Target, an NlpC/P60 domain-containing protein from Micrococcaceae (possibly a single domain of it): MLAAAYGQLGMTQDCTVLVERALGAAGKPVGDLGPRQFLNHGTVVGDPQPGDMVVQSGHVGIYAGNGQVISSGMNGANQTVVHPLSWLTATGGVTFVRA

Starting binder, a nanobody (VHH): EVQLVESGGGLVQPGGSLRLSCAASGRTSSLYAAGWYRQAPGKGRELVAGIVLRDGSAGYADSVKGRFTISRDNAKNTLYLQMNSLRPEDTAVYYCAFASRRREGRYFSYYIYWGQGTLVTVSS

Backbone model:
């Protein structure tokens, strides 16, 4: 999960494509999913670890540890970037899911 | 559109201080979060500090905790980074970033606006 997400830094893609590719690289191929559907592709956890999915109703990313998240769909260039987890939690609740 | 103008970089001796500024203009009403990144030669761009604009909640990379302080002035749409006790390993191009969000159908569109970068050199 995490290594695949770091390998996608700089790619232009929507947020679900980043996580779909990371799941595929981890041997868990999925189809075209909406953000909330990732809740069904692992176990909900309370204490996130690097590689866990960070799920919102309108966004999904991959937890990088140390309060950081890897996300795509960050417009301006629609790039895959590392950003603070607080950039997501400031907008609404998040759910951590371990694939 | 959002435009970012950075300032405050330069050459400083180890142990010295610098204050970076980043002024945002244009369609700033949707900006809700901001951060400072840096990129040293031959390395990837790393997150240094982030802040939520509404409540001032801030977080820092472990390498800068206790030395750097991120802050903002919402009335001026300006982001700051106070860098104290500077070390040679802090040498990098520093970038400010602002984030906005819009709801578009079933998902959010997150926008990150980047500054041009300002060079900080810490050397004897």
């Amino acid at each position: 999960m995490l290594a695949a997400a770091y390998g996608q830094l700089g790619m232009t893609q929507d947020c679900t494509v980043l996580v779909e590719r990371a799941l595929g690289a981890a041997g868990k191929p999925v189809g075209d999913l909406g953000p909330r559907q990732f809740l069904n592709h692992g176990t909900v956890v309370g204490d996130p670890q690097p590689g866990d999915m960070v799920v919102q109703s309108g966004h999904v990313g991959i937890y990088a540890g140390n309060g950081q998240v890897i996300s795509s769909g960050m417009n301006g260039a629609n790039q895959t970037v590392v950003h603070p987890l607080s950039w997501l939690t400031a907008t609404g609740g998040v759910t951590f899911v371990r694939a | 559109e959002v435009q970012l103008v950075e300032s405050g970089g330069g050459l400083v001796q180890p142990g010295g201080s610098l204050r970076l500024s980043c002024a945002a203009s244009g369609r700033t009403s949707s900006l809700y979060a901001a951060g400072w990144y840096r990129q040293a030669p031959g390395k990837g761009r790393e997150l240094v500090a982030g802040i939520v604009l509404r409540d001032g909640s801030a977080g820092y990379a472990d390498s800068v905790k206790g030395r750097f302080t991120i802050s903002r002035d919402n009335a001026k749409n300006t982001l700051y980074l106070q860098m104290n006790s500077l070390r040679p390993e802090d040498t990098a191009v520093y970038y400010c970033a602002f984030a906005s969000r819009r709801r578009e159908g079933r998902y959010f569109s997150y926008y990150i606006y980047w500054g041009q970068g300002t060079l900080v050199t810490v050397s004897s």

The site comprised a helical patch of the target around Trp87 and Thr91, strand residues including Gln56, His59 and Val81 to Pro84, and loops carrying Gly58, Met74 and Asn75. The nanobody reached it with all three CDR loops and with framework residues Tyr37 and Leu47. Residues are numbered sequentially along each chain, without an antibody numbering scheme.

All structures and binding effects described here were predicted by computation, and none was measured. Each mutant was built on and compared with the template, meaning the best design up to that point. Changes always refer to the binder.

## Mutant 1: position 111

Changing tyrosine 111 to arginine in CDR3 was predicted to strengthen binding. Both residues lay against target Asn75, so the contacts did not explain the gain, although a flexible, charged side chain may suit this polar neighbour. Arg111 entered the template.

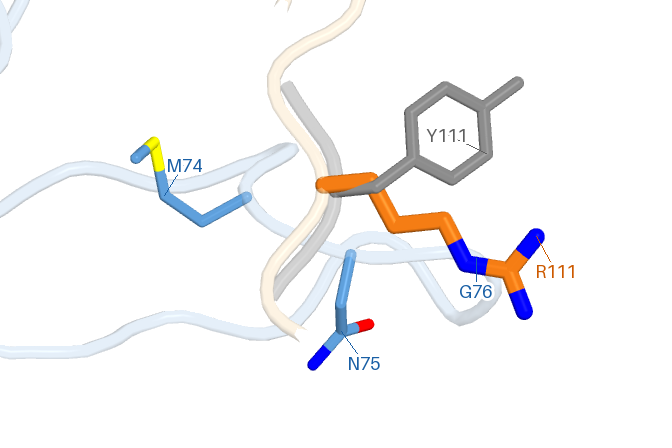
Tyrosine 111 to arginine near Met74, Asn75 and Gly76, with the old side chain in gray, the new in orange and target residues in blue. Throughout, dashed lines are the polar contacts of just the one model drawn; a bond that most other predictions lack is treated as absent in the text.

## Mutant 2: positions 101 and 112

With arginine 101 to phenylalanine and isoleucine 112 to leucine, both in CDR3, computed binding went up. Phe101 gave up the arginine's hydrogen bonds to target Thr91 but still rested against it. Leu112 kept nonpolar contact with target Met74 and Trp87 while losing a backbone hydrogen bond to Met74, and binder Phe108 gained contact with target His59. Better packing may have outweighed the lost bonds. Neither change could be credited alone, and both were carried forward.

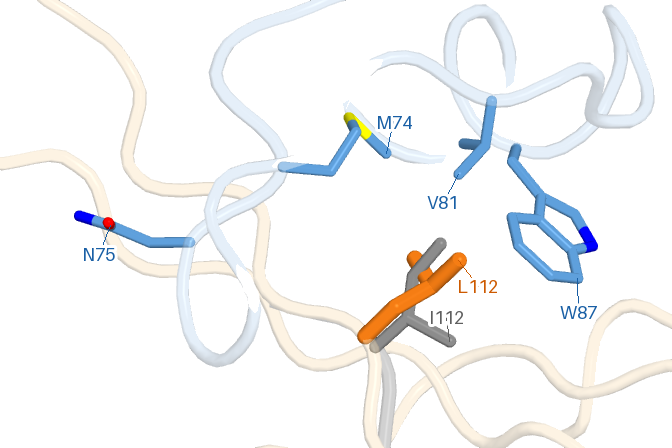
Isoleucine 112 to leucine beside target Met74, Asn75, Val81 and Trp87.

## Mutant 3: positions 50 and 110

Glycine 50 to serine in CDR2, with tyrosine 110 to leucine in CDR3, was predicted to weaken binding greatly. Tyr110 had hydrogen-bonded to target Gln56 and Thr91 while fitting against His59, Met74 and Leu88. Leucine, shorter and without a hydroxyl, met only His83. Ser50 reached target Trp87, but binder Leu47 and Val52 lost contact with Gln68 and Ser86, respectively. Removing the tyrosine was the likelier cause, though it was not tested separately.

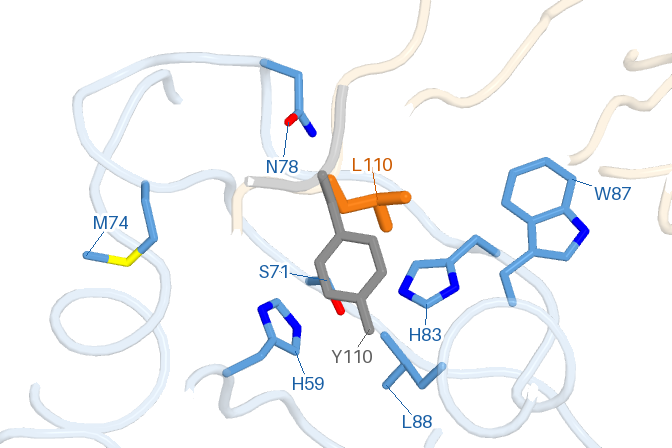
Tyrosine 110 to leucine among target His59, Met74, His83, Trp87 and Leu88.

## Mutant 4: position 101

Phenylalanine 101 to tryptophan left computed binding essentially unchanged. The larger ring touched target Thr91 as before and found no new partner, suggesting that extra aromatic surface had little use here. The template kept Phe101.

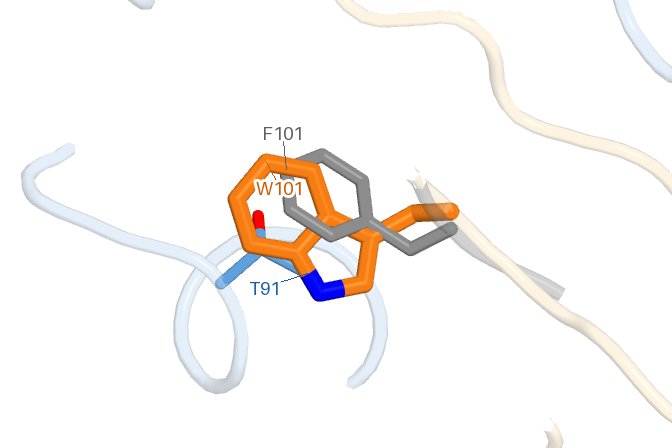
Phenylalanine 101 to tryptophan next to target Thr91.

## Mutant 5: positions 107 and 108

Tyrosine 107 to phenylalanine and phenylalanine 108 to tyrosine, neighbours in CDR3, together made no appreciable difference to predicted binding. Phe107 stayed on target Pro35 and also reached Thr16. Tyr108 preserved the contacts with target Gln56, Gly58 and His59 and added Ser57. Both positions remained aromatic, which probably conserved the fit. Neither change was retained.

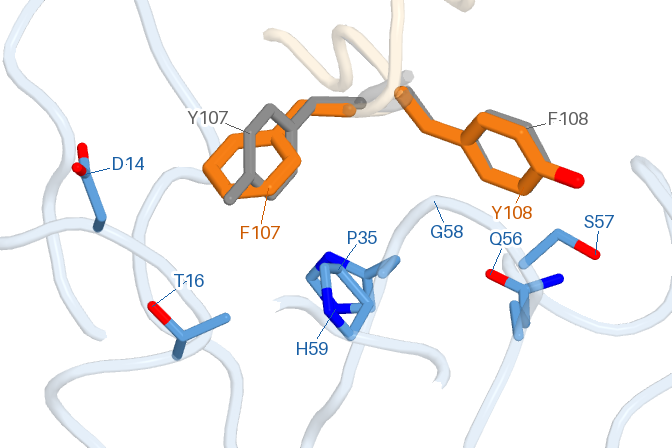
Tyrosine 107 to phenylalanine and phenylalanine 108 to tyrosine near target Thr16, Pro35 and Gln56 to His59.

## Mutant 6: positions 101 and 108

Computed binding went down with phenylalanine 101 to leucine and phenylalanine 108 to leucine. Leu101 still met target Thr91. Leu108 held on to target Gly58, including their backbone hydrogen bond, but no longer reached Gln56 or His59, which pointed to the missing ring at 108. A new hydrogen bond from binder Asp62 to target Asn66 did not make up the loss.

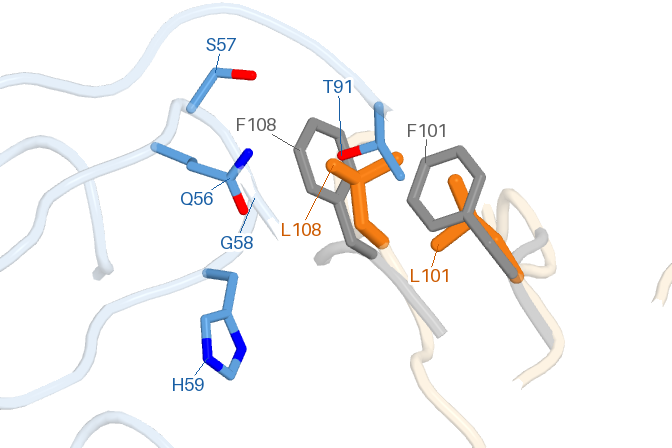
Phenylalanines 101 and 108 to leucine near target Gln56 to His59 and Thr91.

## Mutant 7: position 107

On its own, tyrosine 107 to phenylalanine had a negligible predicted effect on binding. The ring remained against target Pro35 and added Cys15 and Thr16. The hydroxyl therefore seemed dispensable and the extra contacts of little value. The template was unchanged.

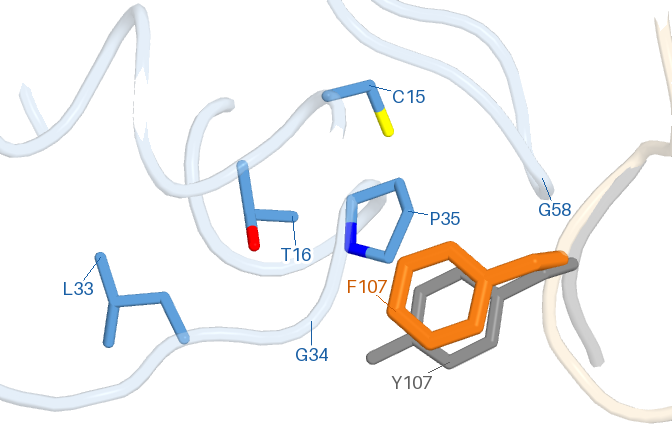
Tyrosine 107 to phenylalanine beside target Cys15, Thr16 and Pro35.

## Mutant 8: positions 52 and 108

Combining valine 52 to proline in CDR2 with phenylalanine 108 to serine sharply lowered computed binding. Pro52 retained target Ser86 but lost Ala90, and its restricted backbone may have strained the loop. Ser108 kept the backbone bond to target Gly58 but was too small to cover Gln56 and His59. Either change could have contributed.

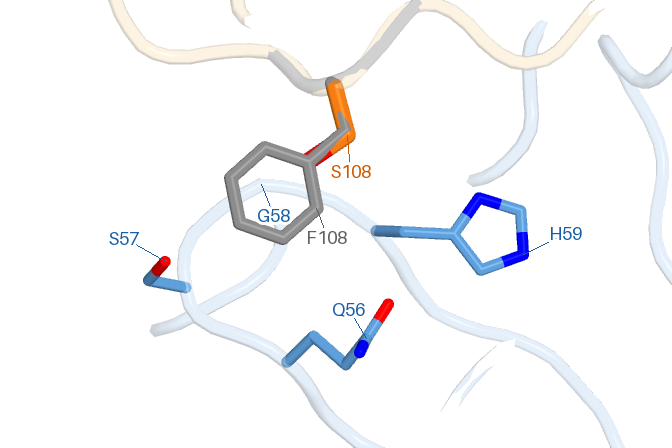
Phenylalanine 108 to serine beside target Gln56, Ser57, Gly58 and His59.

## Mutant 9: positions 99 and 107

Alanine 99 to valine and tyrosine 107 to leucine, both in CDR3, were together predicted to strengthen binding. The partners stayed the same: target Trp87 for residue 99 and Pro35 for residue 107. Valine may have filled the space beside the tryptophan more fully, and leucine offered a nonpolar surface suited to proline, but their effects were not separated. Both joined Arg111, Phe101 and Leu112 in the template.

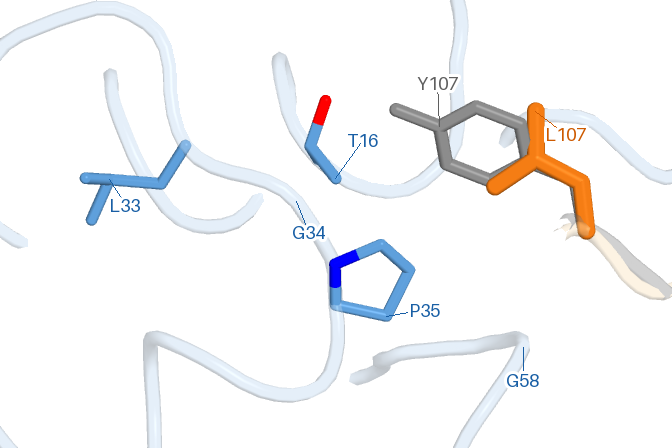
Tyrosine 107 to leucine near target Thr16, Leu33, Gly34 and Pro35.

## Mutant 10: positions 33 and 51

A large drop in computed binding followed alanine 33 to threonine in CDR1 and isoleucine 51 to leucine in CDR2. The complex could not be modelled reliably, so new contacts were unknown. Ala33 had sat directly against target Trp87, which Ile51 only grazed. A branched, polar threonine may have crowded that ring, though an effect of Leu51 could not be excluded.

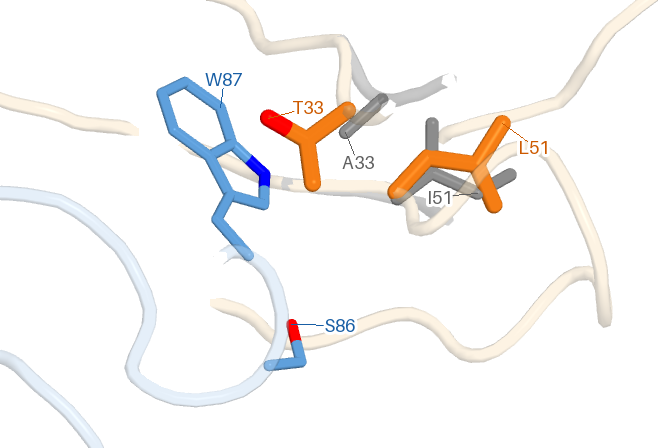
Alanine 33 to threonine and isoleucine 51 to leucine, overlaid on the template's pose near target Ser86 and Trp87.

## Mutant 11: position 106

Arginine 106 to methionine in CDR3 was predicted to weaken binding markedly. Both side chains made only glancing contact with target Ser57 and Gly58, leaving the loss unexplained by the interface contacts. The arginine may have mattered through its charge or by supporting the loop's shape.

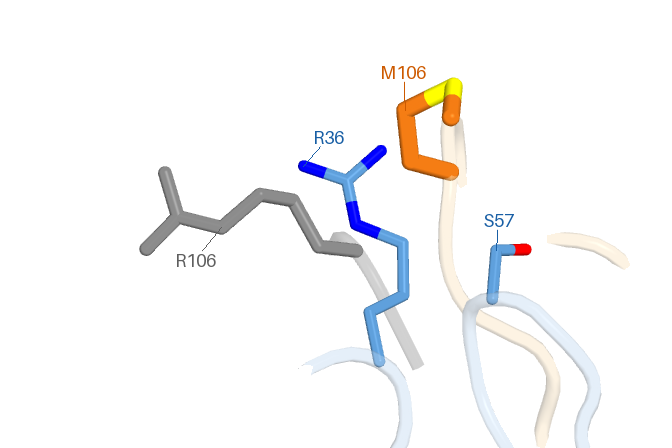
Arginine 106 to methionine near target Arg36 and Ser57, with the template overlaid on the mutant's pose.

## Mutant 12: positions 101 and 108

Phenylalanine 101 to leucine and phenylalanine 108 to leucine, now made on the template containing Val99 and Leu107, reduced computed binding steeply. As in mutant 6, Leu101 kept target Thr91 while Leu108 lost Gln56 and His59. The penalty was larger here, and the Asp62 bond to target Asn66 was not gained, but the reason for the difference remained uncertain.

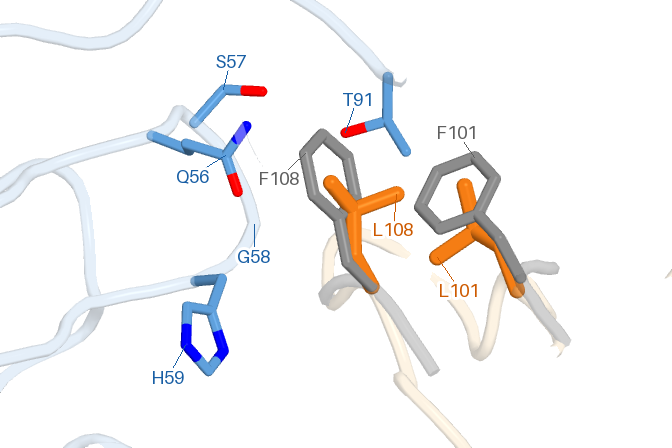
Phenylalanines 101 and 108 to leucine, with target Gln56, Gly58, His59 and Thr91.

## Mutant 13: positions 50 and 112

With glycine 50 to isoleucine and leucine 112 to asparagine, computed binding fell far below the template's, and no dependable arrangement of the complex emerged. Leu112 had nestled against target Met74, Val81 and Trp87, a hydrophobic surface poorly suited to an amide. Gly50 had lain at the edge of target Pro84 and Trp87, where isoleucine may not have fitted. The two explanations could not be distinguished.

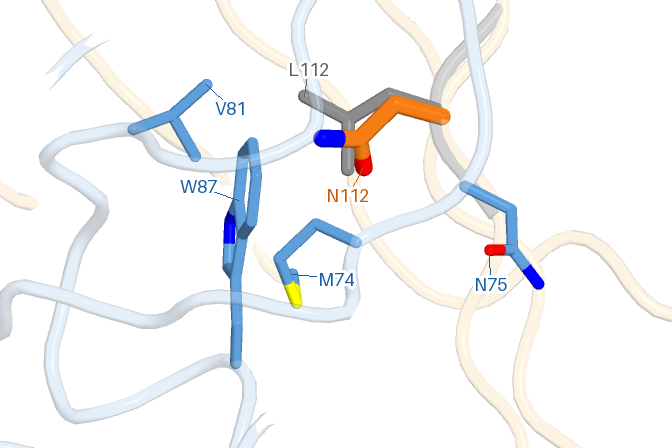
Leucine 112 to asparagine, overlaid on the template's pose beside target Met74, Asn75, Val81 and Trp87.

## Mutant 14: positions 108 and 110

Phenylalanine 108 to asparagine plus tyrosine 110 to isoleucine was predicted to weaken binding. Asn108 retained only target Gly58. Ile110 still touched target His59 and Met74 but lost Leu88 and the hydrogen bonds to Gln56 and Thr91, while binder Arg103 gained a bond to the Thr91 backbone. Both changed positions kept their backbone hydrogen bonds, suggesting that the loop stayed in place and the cost lay in the side chains.

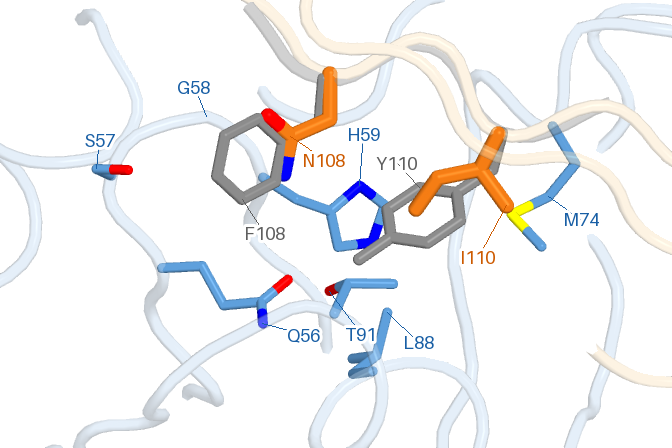
Phenylalanine 108 to asparagine and tyrosine 110 to isoleucine among target Gln56, Gly58, His59, Met74, Leu88 and Thr91.

## Mutant 15: position 108

Computed binding also went down with phenylalanine 108 to isoleucine alone. Ile108 kept target Gln56 and Gly58 but lost His59, and a new bond from binder Arg103 to the target's Thr91 backbone did not compensate. This single change suggested that hydrophobicity was insufficient at 108, and that a flat ring reaching the histidine fitted better.

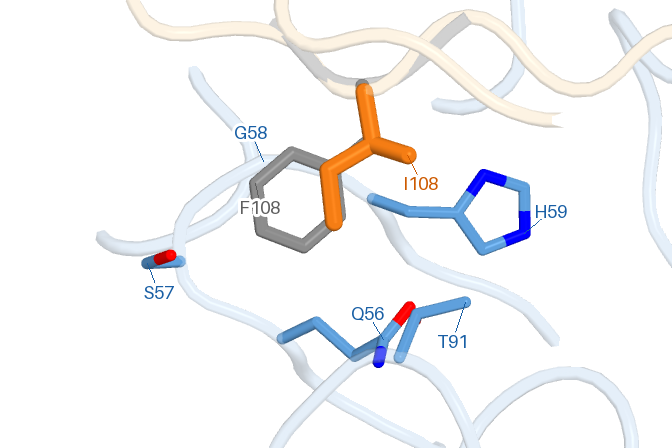
Phenylalanine 108 to isoleucine beside target Gln56, Gly58 and His59.

## Mutant 16: position 32

Tyrosine 32 to aspartate in CDR1 was predicted to weaken binding severely. The tyrosine had covered target Trp87, Ala90 and Thr91 and hydrogen-bonded to the Trp87 backbone. Aspartate made no lasting contact, and binder Leu112 also lost target Met74. A short, charged side chain apparently could replace neither the ring's surface nor its hydroxyl's reach.

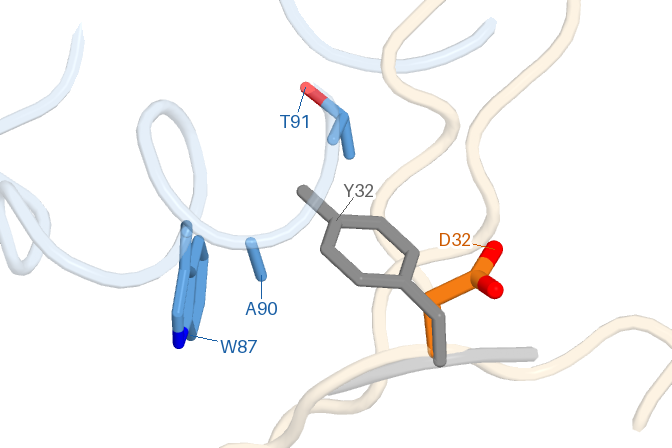
Tyrosine 32 to aspartate near target Trp87, Ala90 and Thr91.

## Mutant 17: positions 106 and 110

Arginine 106 to lysine with tyrosine 110 to glycine caused a major loss of computed binding and left the binder's placement uncertain. Glycine removed the side chain that had linked target Gln56, His59, Met74, Leu88 and Thr91, and probably loosened the loop. Lysine preserved the charge at 106, but mutant 11 had shown that position to be sensitive, so it may have contributed.

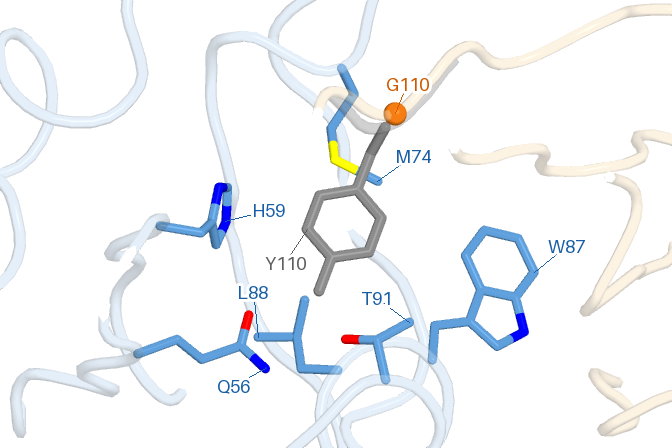
Tyrosine 110 to glycine, overlaid on the template's pose among target Gln56, His59, Met74, Leu88 and Thr91.

## Mutant 18: positions 34 and 108

Alanine 34 to threonine in CDR1, with phenylalanine 108 to tyrosine, lowered predicted binding considerably. Residue 34 only brushed target Trp87 in either form. Tyr108 gained a hydrogen bond to target Ser57 but lost His59, and binder Leu112 lost target Met74. Because Tyr108 had been tolerated in mutant 5, Thr34 may have disturbed the binder's internal packing, although the templates differed.

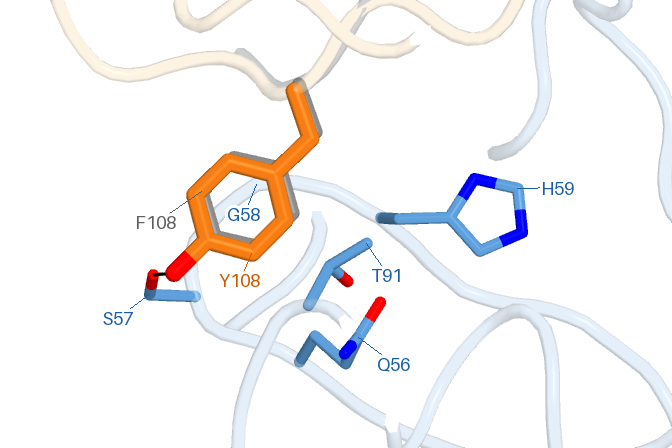
Phenylalanine 108 to tyrosine beside target Gln56, Ser57, Gly58 and His59.

## Mutant 19: positions 35 and 109

Glycine 35 to phenylalanine in CDR1 and serine 109 to glycine in CDR3 were together predicted to weaken binding greatly, and no credible complex was obtained. Gly35 had been in marginal contact with target Trp87, where a bulky ring could plausibly clash. Ser109 had no persistent target partner, though glycine may have made CDR3 more mobile.

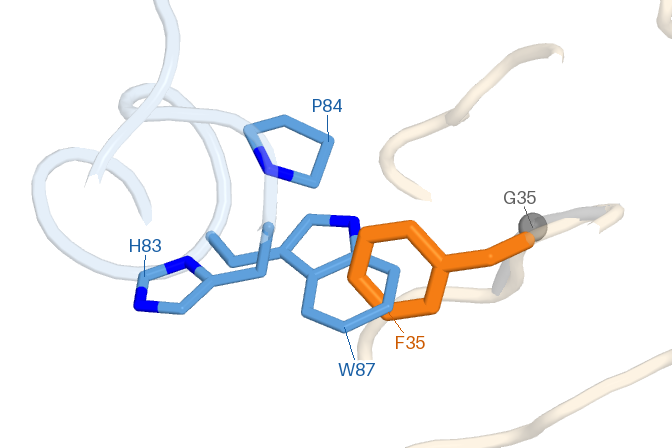
Glycine 35 to phenylalanine, overlaid on the template's pose near target His83, Pro84 and Trp87.

## The final design and the target's preferences

Mutant 9 was the best design overall, carrying Val99, Phe101, Leu107, Arg111 and Leu112. Its interface was modelled with confidence, and it was predicted to bind far more strongly than the starting nanobody.

Final sequence: EVQLVESGGGLVQPGGSLRLSCAASGRTSSLYAAGWYRQAPGKGRELVAGIVLRDGSAGYADSVKGRFTISRDNAKNTLYLQMNSLRPEDTAVYYCAFVSFRREGRLFSYRLYWGQGTLVTVSS

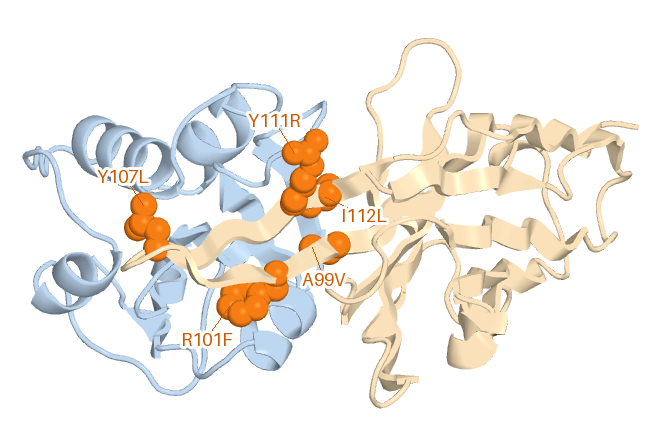
The final complex, with the target in pale blue, the binder in pale orange and side chains that differ from the start as orange spheres.

The predictions favored a close, largely nonpolar fit around target Trp87, provided by binder Tyr32, Ala33, Val99 and Leu112, the last also covering Met74 and Val81. Binder Tyr37, Leu47 and Val52 completed this face, with the first two never varied. In CDR3, the models preferred an aromatic ring at 108 that reached target His59, and tyrosine at 110, which combined packing with hydrogen bonds to Gln56 and Thr91, although 110 was never changed alone. Either phenylalanine or tryptophan served at 101, leucine sufficed at 107, and arginine was favored over tyrosine at 111 and over methionine at 106.

The predictions argued against aspartate at 32, nonaromatic residues at 108 and shorter side chains at 110. On the weaker evidence of paired changes, they also disfavored a polar residue at 112, proline at 52, and added bulk at 33, 34, 35 and 50, where small residues probably left room for target Trp87 or preserved the binder's own packing.